User: My target is a head-tail joining protein from Halomonas, possibly a single domain of it: MSFSDLSDRLDEAVMEHLADTQSGTYTPATGDPVTLPVIVERDVERTVGGYQGTVVERRTELSVLLADLPDAKRGETITVGSDTWVLETPLANDGRWITWKVKPERP
My starting nanobody is: QVQLQESGGGLVQAGGSLRLSCAASGSISSIDIVTWYRQAPGKQREWVATMLDSGKIIYASSVEGRFTLSRDNAKNTVYLQMNSLKPEDTAVYYCNLHIGKSAYWGQGTQVTVSS

The predicted pose of the binder on its target:
């Protein structure tokens, strides 16, 4: 096992421990709600480019399987436990998981 | 190329048990994510349970405590143990396996729970 392989396994284990995977409910703009597994990562810090260099953004990221939710749209919601998240920006699609930037729904 | 074969469905009385199997054959690298779905006539497909590559298992609330997802890596087979079956569990059950970067579907197996 190479040093790189060990580092990758450690990073993967840390991410799985920090990520919270739960049953969630997607509410489409039209049609019936859908229950699915949802990964929520709260308060992640991301470095993004800005006019005067890099800036740090704190955000919540929400991931679902592509098979469960291939056509989710901005503005639709996913409820996990007592939290309802509004889908804002698709961030990544690795062929298995689609990750969204989300914000809490405001009552 | 990967083929999935589901089995273990059938007719059972309410309160009974069934174990569904989903066996993968062909060029199997690793089974990363296991998901079971079901679909009753006239209804959309419903998520039942998922096992992540970490081994963590998440169940839909409608089946939690009654269904158990497991796998046997030596046989490239995944299982759904269904206990305390209810008429509402009547559906065609499908397995979906992520193997490498691809997802594969079984053909479905019918489960019918009589009252």
């Amino acid at each position: 096992m190479s040093f790189s392989d060990l580092s990758d396994r450690l990073d993967e284990a840390v991410m799985e421990h920090l990520a919270d995977t739960q049953s969630g409910t997607y509410t489409p703009a039209t049609g019936d709600p859908v229950t699915l597994p949802v990964i929520v990562e709260r308060d992640v810090e991301r470095t993004v480019g800005g006019y005067q260099g890099t800036v740090v953004e704190r955000r919540t990221e929400l991931s679902v399987l592509l098979a469960d939710l291939p056509d989710a749209k901005r503005g639709e919601t996913i409820t996990v436990g007592s939290d309802t998240w509004v889908l804002e920006t698709p961030l990544a699609n690795d062929g298995r998981w689609i990750t969204w930037k989300v914000k809490p729904e405001r009552p | 190329q990967v083929q999935l074969q589901e089995s273990g469905g059938g007719l059972v009385q309410a309160g009974g048990s069934l174990r569904l199997s989903c066996a993968a054959s062909g060029s199997i690298s690793s089974i990363d994510i296991v998901t079971w779905y079901r679909q009753a006539p006239g209804k959309q497909r419903e998520w039942v349970a998922t096992m992540l590559d970490s081994g963590k298992i998440i169940y839909a609330s409608s089946v939690e405590g009654r269904f158990t997802l497991s796998r046997d890596n030596a046989k490239n087979t995944v299982y759904l143990q269904m206990n305390s079956l209810k008429p509402e569990d009547t559906a065609v059950y499908y397995c979906n396996l992520h193997i490498g970067k691809s997802a594969y579907w079984g053909q479905g197996t019918q489960v019918t729970v009589s009252s």
Where does it sit?

Expert: All structures here are computed, and each mutation's effect is inferred from the predicted interface, not measured. Numbering runs sequentially along each chain, without an antibody scheme.

The site includes the target's strand residues Thr21 to Ser23, Thr35 to Pro37, Leu65 and Trp97, and its loop residues Ala67, Asp68 and Arg96. All three CDRs and part of the framework make contact.

User: Explain what threonine in place of the binder's Ser54 does to binding.

Expert: It leaves predicted binding about unchanged. Neither side chain at this CDR2 position keeps a lasting contact with the target, and serine stays.

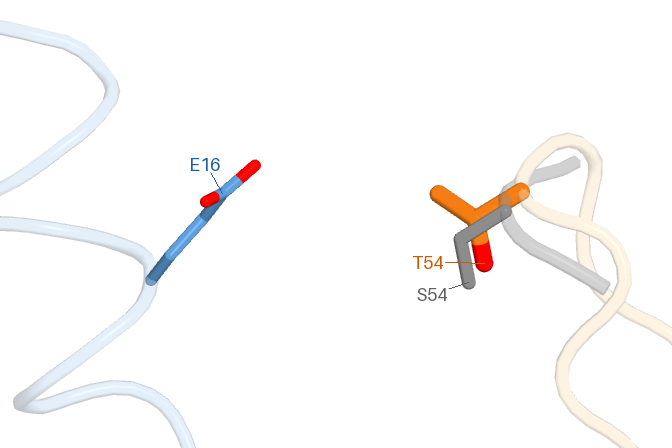
Threonine (orange) in place of Ser54 (gray), with the target's Glu16 (blue). Each close-up shows one of several predicted models, with close polar atoms joined by dashes; some don't hold up in repeat predictions, and the text doesn't count them.

User: Can I order isoleucine in place of Leu52 without losing binding?

Expert: Yes, binding is predicted to improve. Both CDR2 side chains rest against the target's Thr21 and Trp97, so isoleucine's branching may simply fit that surface better. This becomes the best design so far.

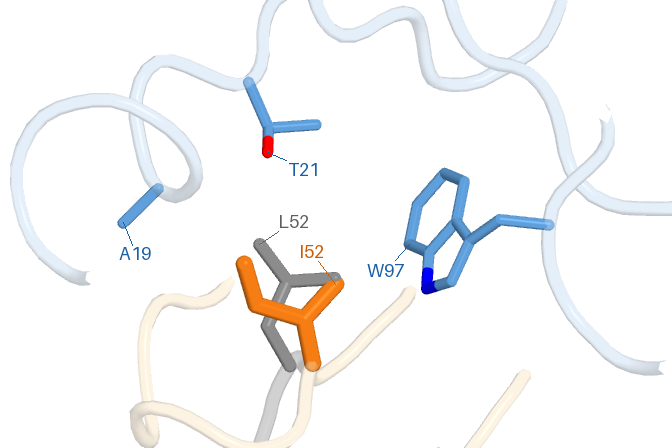
Isoleucine in place of Leu52, with the target's Ala19, Thr21 and Trp97.

User: Is phenylalanine in place of Ile33 an improvement or a regression?

Expert: A large predicted regression. Ile33, in CDR1, nestles against the target's Leu65, Arg96 and Trp97, whereas the mutant cannot be placed reliably. The ring is probably too bulky, and isoleucine stays.

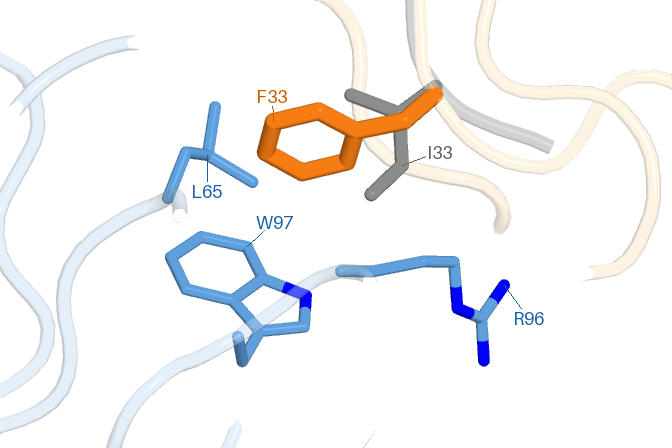
Phenylalanine in place of Ile33, overlaid on the earlier pose, with the target's Leu65, Arg96 and Trp97.

User: What does serine in place of Lys56 do?

Expert: It impairs predicted binding. This CDR2 lysine lies against the target's Thr21 and hydrogen-bonds to its backbone. Serine, apparently too short for that, only grazes the target's Leu18. Lysine stays.

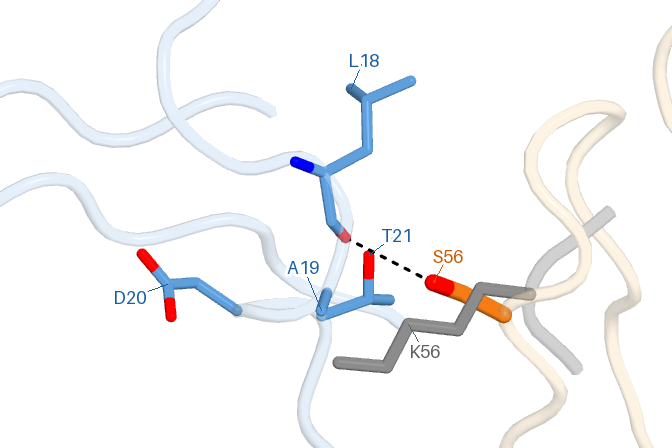
Serine in place of Lys56, with the target's Leu18 to Thr21.

User: Can I safely order valine in place of Ile58 together with tyrosine in place of His98?

Expert: Yes, modelled binding improves. In CDR2, valine keeps isoleucine's contacts with the target's Thr21 and Gln22 and also meets Ser23. In CDR3, tyrosine leans on the target's Arg96 as histidine does, but also reaches Ala67 and hydrogen-bonds to its backbone. Neither mutation can be credited alone, and both carry forward.

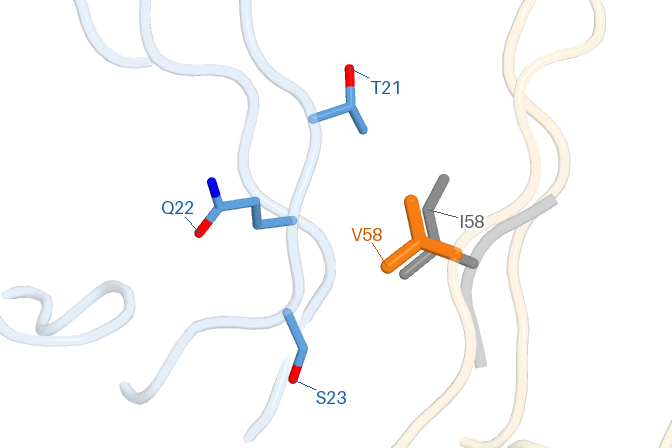
Valine in place of Ile58, with the target's Thr21, Gln22 and Ser23.

User: How does leucine in place of Ile52, plus serine in place of Gly100, compare with the best design so far?

Expert: It is a predicted regression. Leucine meets the target's Thr21 and Trp97 just as isoleucine does, while serine in CDR3 loses glycine's faint contact with the target's Arg96. The binder's Arg45 gains a hydrogen bond to the target's Ala67 backbone, evidently without compensating. Neither mutation is kept.

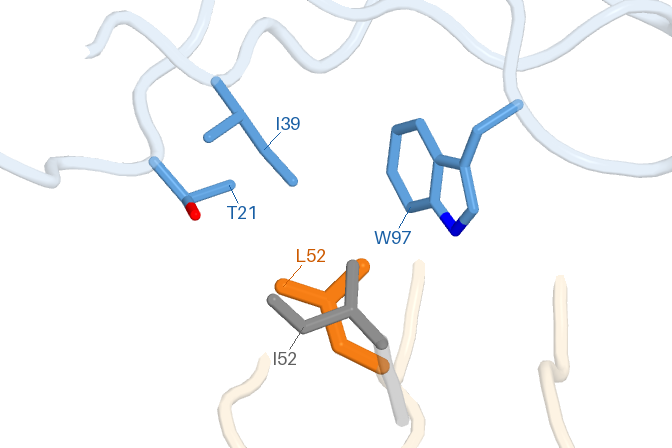
Leucine in place of Ile52, with the target's Thr21, Ile39 and Trp97.

User: Explain the effect of aspartate in place of Gly100.

Expert: Computed binding stays about level. Glycine only brushes the target's Arg96, and aspartate finds no stable partner, so its charge seems to go unused. Glycine stays.

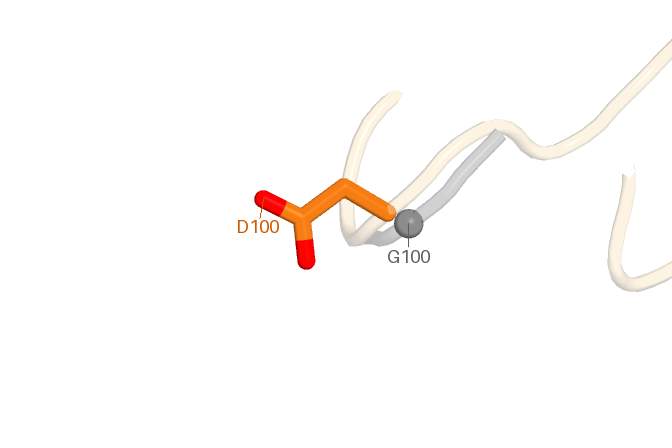
Aspartate in place of Gly100, with no target residue near enough to show.

User: Can I order glutamine in place of Val58 without worry?

Expert: No, predicted binding drops sharply. Glutamine still touches the target's Thr21 and Gln22 but loses Ser23. A compact, nonpolar side chain may suit this strand better than a flexible, polar one, and valine stays.

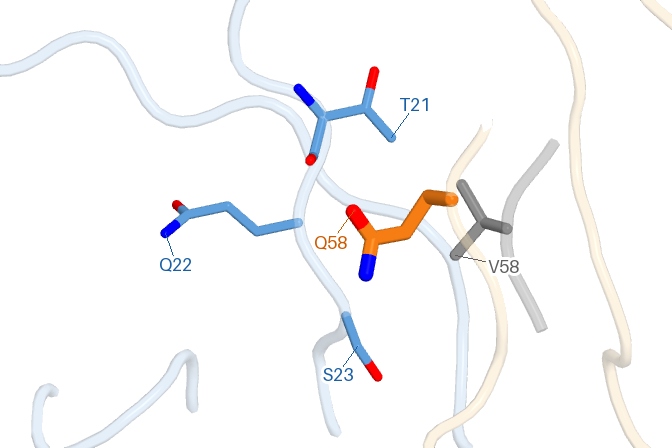
Glutamine in place of Val58, with the target's Thr21, Gln22 and Ser23.

User: Is serine in place of Gly100, on its own, an improvement or a regression?

Expert: A large regression in the prediction. The light touch on the target's Arg96 disappears, and the nanobody sits differently. Since aspartate is tolerated here, neither size nor that lost contact explains the result. Glycine is retained.

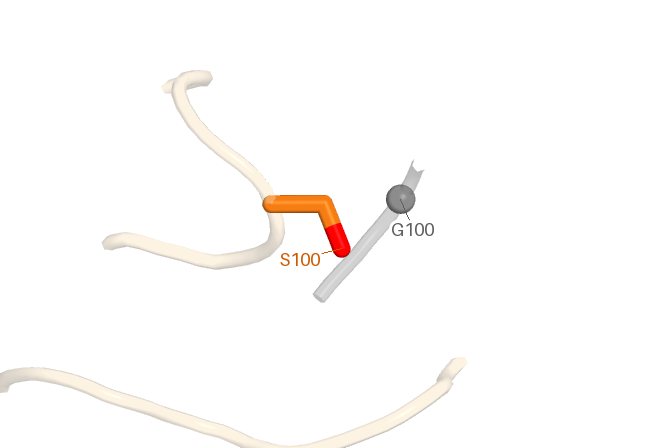
Serine in place of Gly100, with no target residue near enough to show.

User: What does tryptophan in place of Tyr98 do to binding?

Expert: It severely impairs predicted binding. Tyrosine fits against the target's Ala67 and Arg96, while the mutant has no dependable placement. The larger ring may be unable to reproduce that fit and its hydrogen bond, so tyrosine stays.

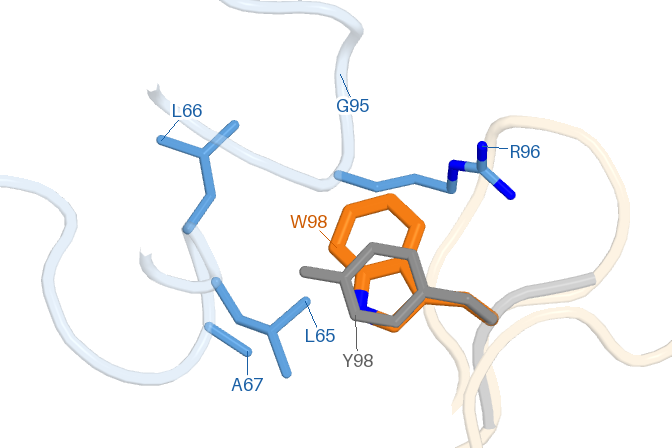
Tryptophan in place of Tyr98, overlaid on the earlier pose, with target residues including Ala67 and Arg96.

User: Can I order tryptophan in place of Asp53 and keep binding?

Expert: No, binding is expected to fall steeply. This CDR2 aspartate forms a salt bridge with the target's Arg96, which a bulky, neutral ring cannot do. That may be why no convincing complex emerges. The mutation is dropped.

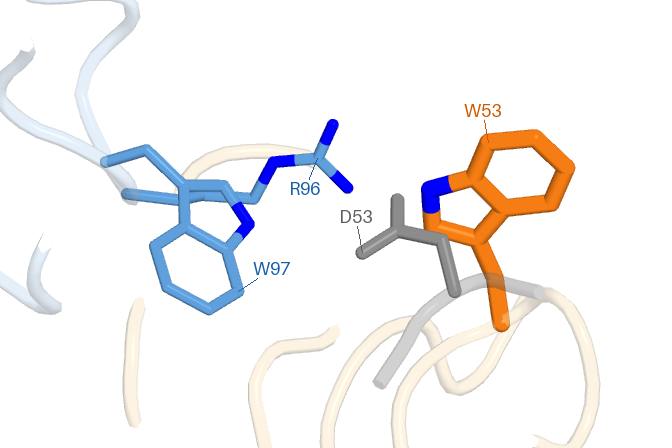
Tryptophan in place of Asp53, overlaid on the earlier pose, with the target's Arg96 and Trp97.

User: Is phenylalanine in place of Tyr98 a step forward or back?

Expert: A long step back in predicted binding. Phenylalanine lacks only tyrosine's hydroxyl, yet the nanobody's position becomes uncertain. This suggests that the hydrogen bond to the target's Ala67 backbone matters, and tyrosine remains.

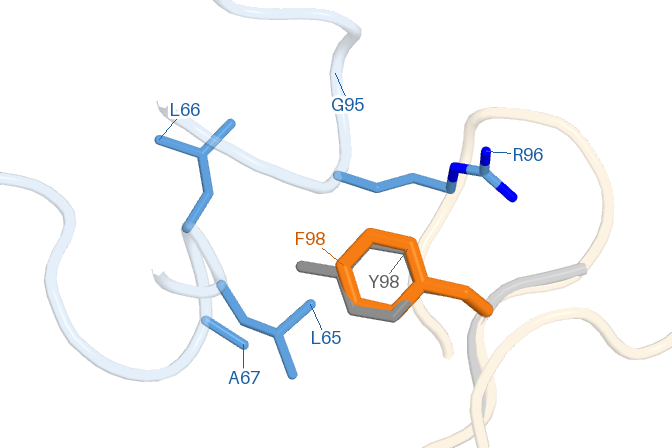
Phenylalanine in place of Tyr98, overlaid on the earlier pose, with target residues including Ala67 and Arg96.

User: Explain what tyrosine in place of Lys101 does.

Expert: It leaves modelled binding much the same. The CDR3 lysine skims the target's Asp94, Gly95 and Arg96, while tyrosine lies more fully against Asp94 and Arg96. The extra contact brings no clear benefit, so lysine stays.

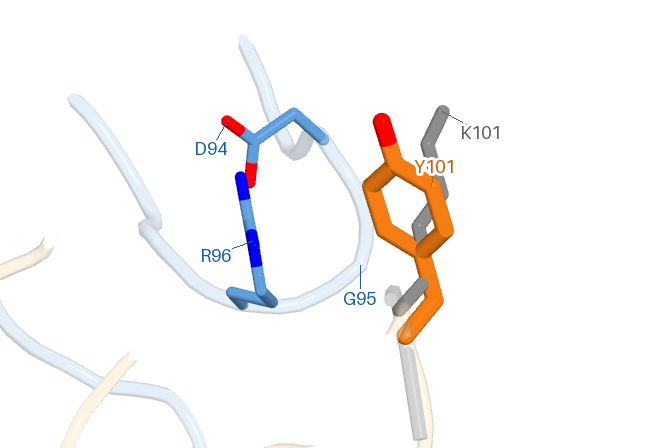
Tyrosine in place of Lys101, with the target's Asp94, Gly95 and Arg96.

User: Is methionine in place of the binder's Thr35 safe to order?

Expert: No, a large loss of binding is predicted. This CDR1 threonine just reaches the target's Leu65, and the mutant gives no trustworthy arrangement. There may be too little room for a long side chain. Threonine stays.

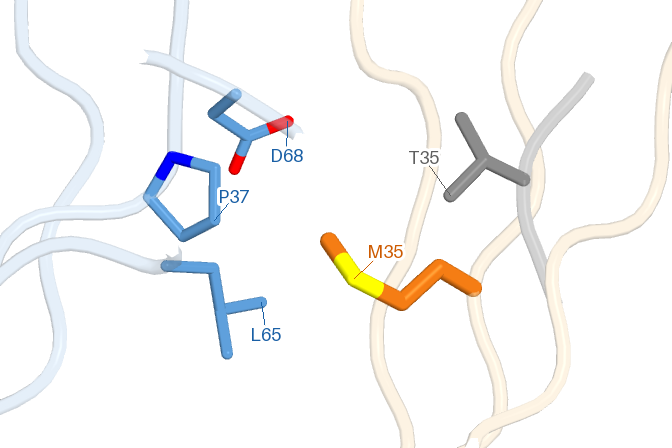
Methionine in place of the binder's Thr35, with the target's Pro37, Leu65 and Asp68.

User: Is arginine in place of Tyr98, with glutamine in place of Ala103, an improvement or a regression?

Expert: A large predicted regression, with no reliable structure for the complex. Tyr98 engages the target's Ala67 and Arg96, whereas Ala103, also in CDR3, has no persistent contact. Losing tyrosine is a plausible cause, but this mutant cannot separate the two mutations. Neither is kept.

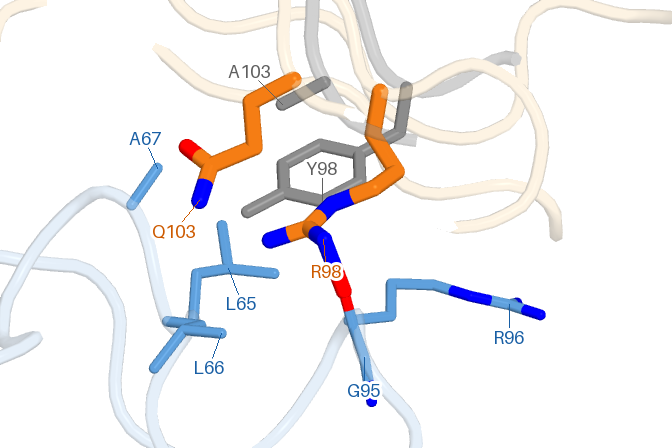
Arginine and glutamine in place of Tyr98 and Ala103, overlaid on the earlier pose, with target residues including Ala67 and Arg96.

User: What does glutamate in place of Asp53 do?

Expert: It enhances predicted binding. Glutamate keeps the salt bridge to the target's Arg96 and, probably through its extra reach, also touches and hydrogen-bonds to Trp97. The binder's Asp32 now rests against that arginine too. This becomes the best design so far.

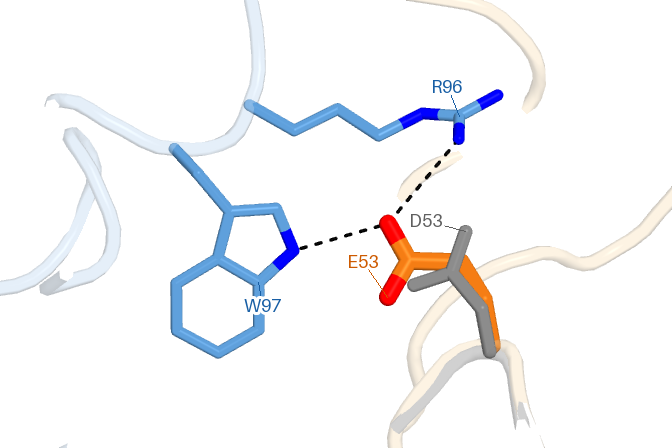
Glutamate in place of Asp53, with the target's Arg96 and Trp97.

User: Can I order tyrosine in place of the binder's Asp32, plus glutamine in place of Ile52, without losing binding?

Expert: No, computed binding falls sharply. Asp32, in CDR1, forms a salt bridge with the target's Arg96, and Ile52 covers its Thr21 and Trp97. The mutant docks differently, with tyrosine on the target's Thr89 and glutamine on its Ala92. Lost charge, lost nonpolar contact or both could be responsible, and neither mutation is kept.

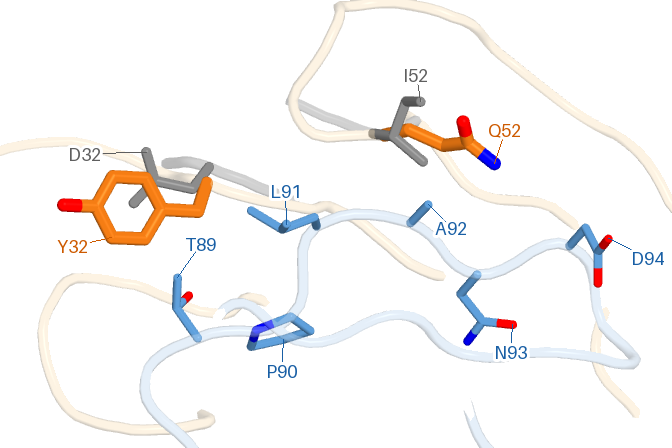
Glutamine and tyrosine in place of Ile52 and Asp32, with the earlier binder overlaid on the new pose beside the target's Thr89 to Asp94.

User: Which design is best overall?

Expert: The one carrying Ile52, Glu53, Val58 and Tyr98: QVQLQESGGGLVQAGGSLRLSCAASGSISSIDIVTWYRQAPGKQREWVATMIESGKIVYASSVEGRFTLSRDNAKNTVYLQMNSLKPEDTAVYYCNLYIGKSAYWGQGTQVTVSS
Its predicted binding is far better than the starting nanobody's, though confidence in the interface is only moderate.

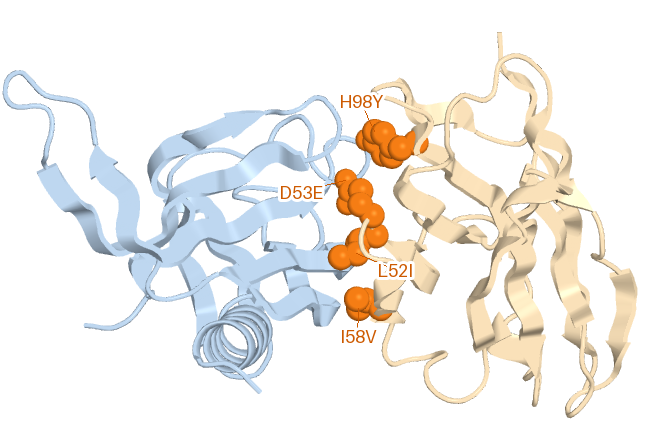
The final complex, with the target pale blue, the binder pale orange and the changed side chains as orange spheres.

User: What does this target want from a binder?

Expert: The predictions favor surrounding the target's Arg96 and Trp97, with acids at binder positions 32 and 53, preferably glutamate at 53, and isoleucines at 33 and 52. At 98 they favor tyrosine, which both lies against that arginine and bonds to the target's Ala67 backbone.

Along the target's Thr21 to Ser23, they favor a long lysine at 56 and a compact, nonpolar residue at 58. The framework's Trp47 covers the target's Ser23 and Thr35 to Pro37, and its Tyr37 hydrogen-bonds to the target's Asp68, though no mutant tests either.

Binder positions 54 and 101 tolerate the mutations tried. The predictions argue against extra bulk at 33 or 35, tryptophan at 53, glutamine at 58, serine at 56 or 100, and phenylalanine or tryptophan at 98.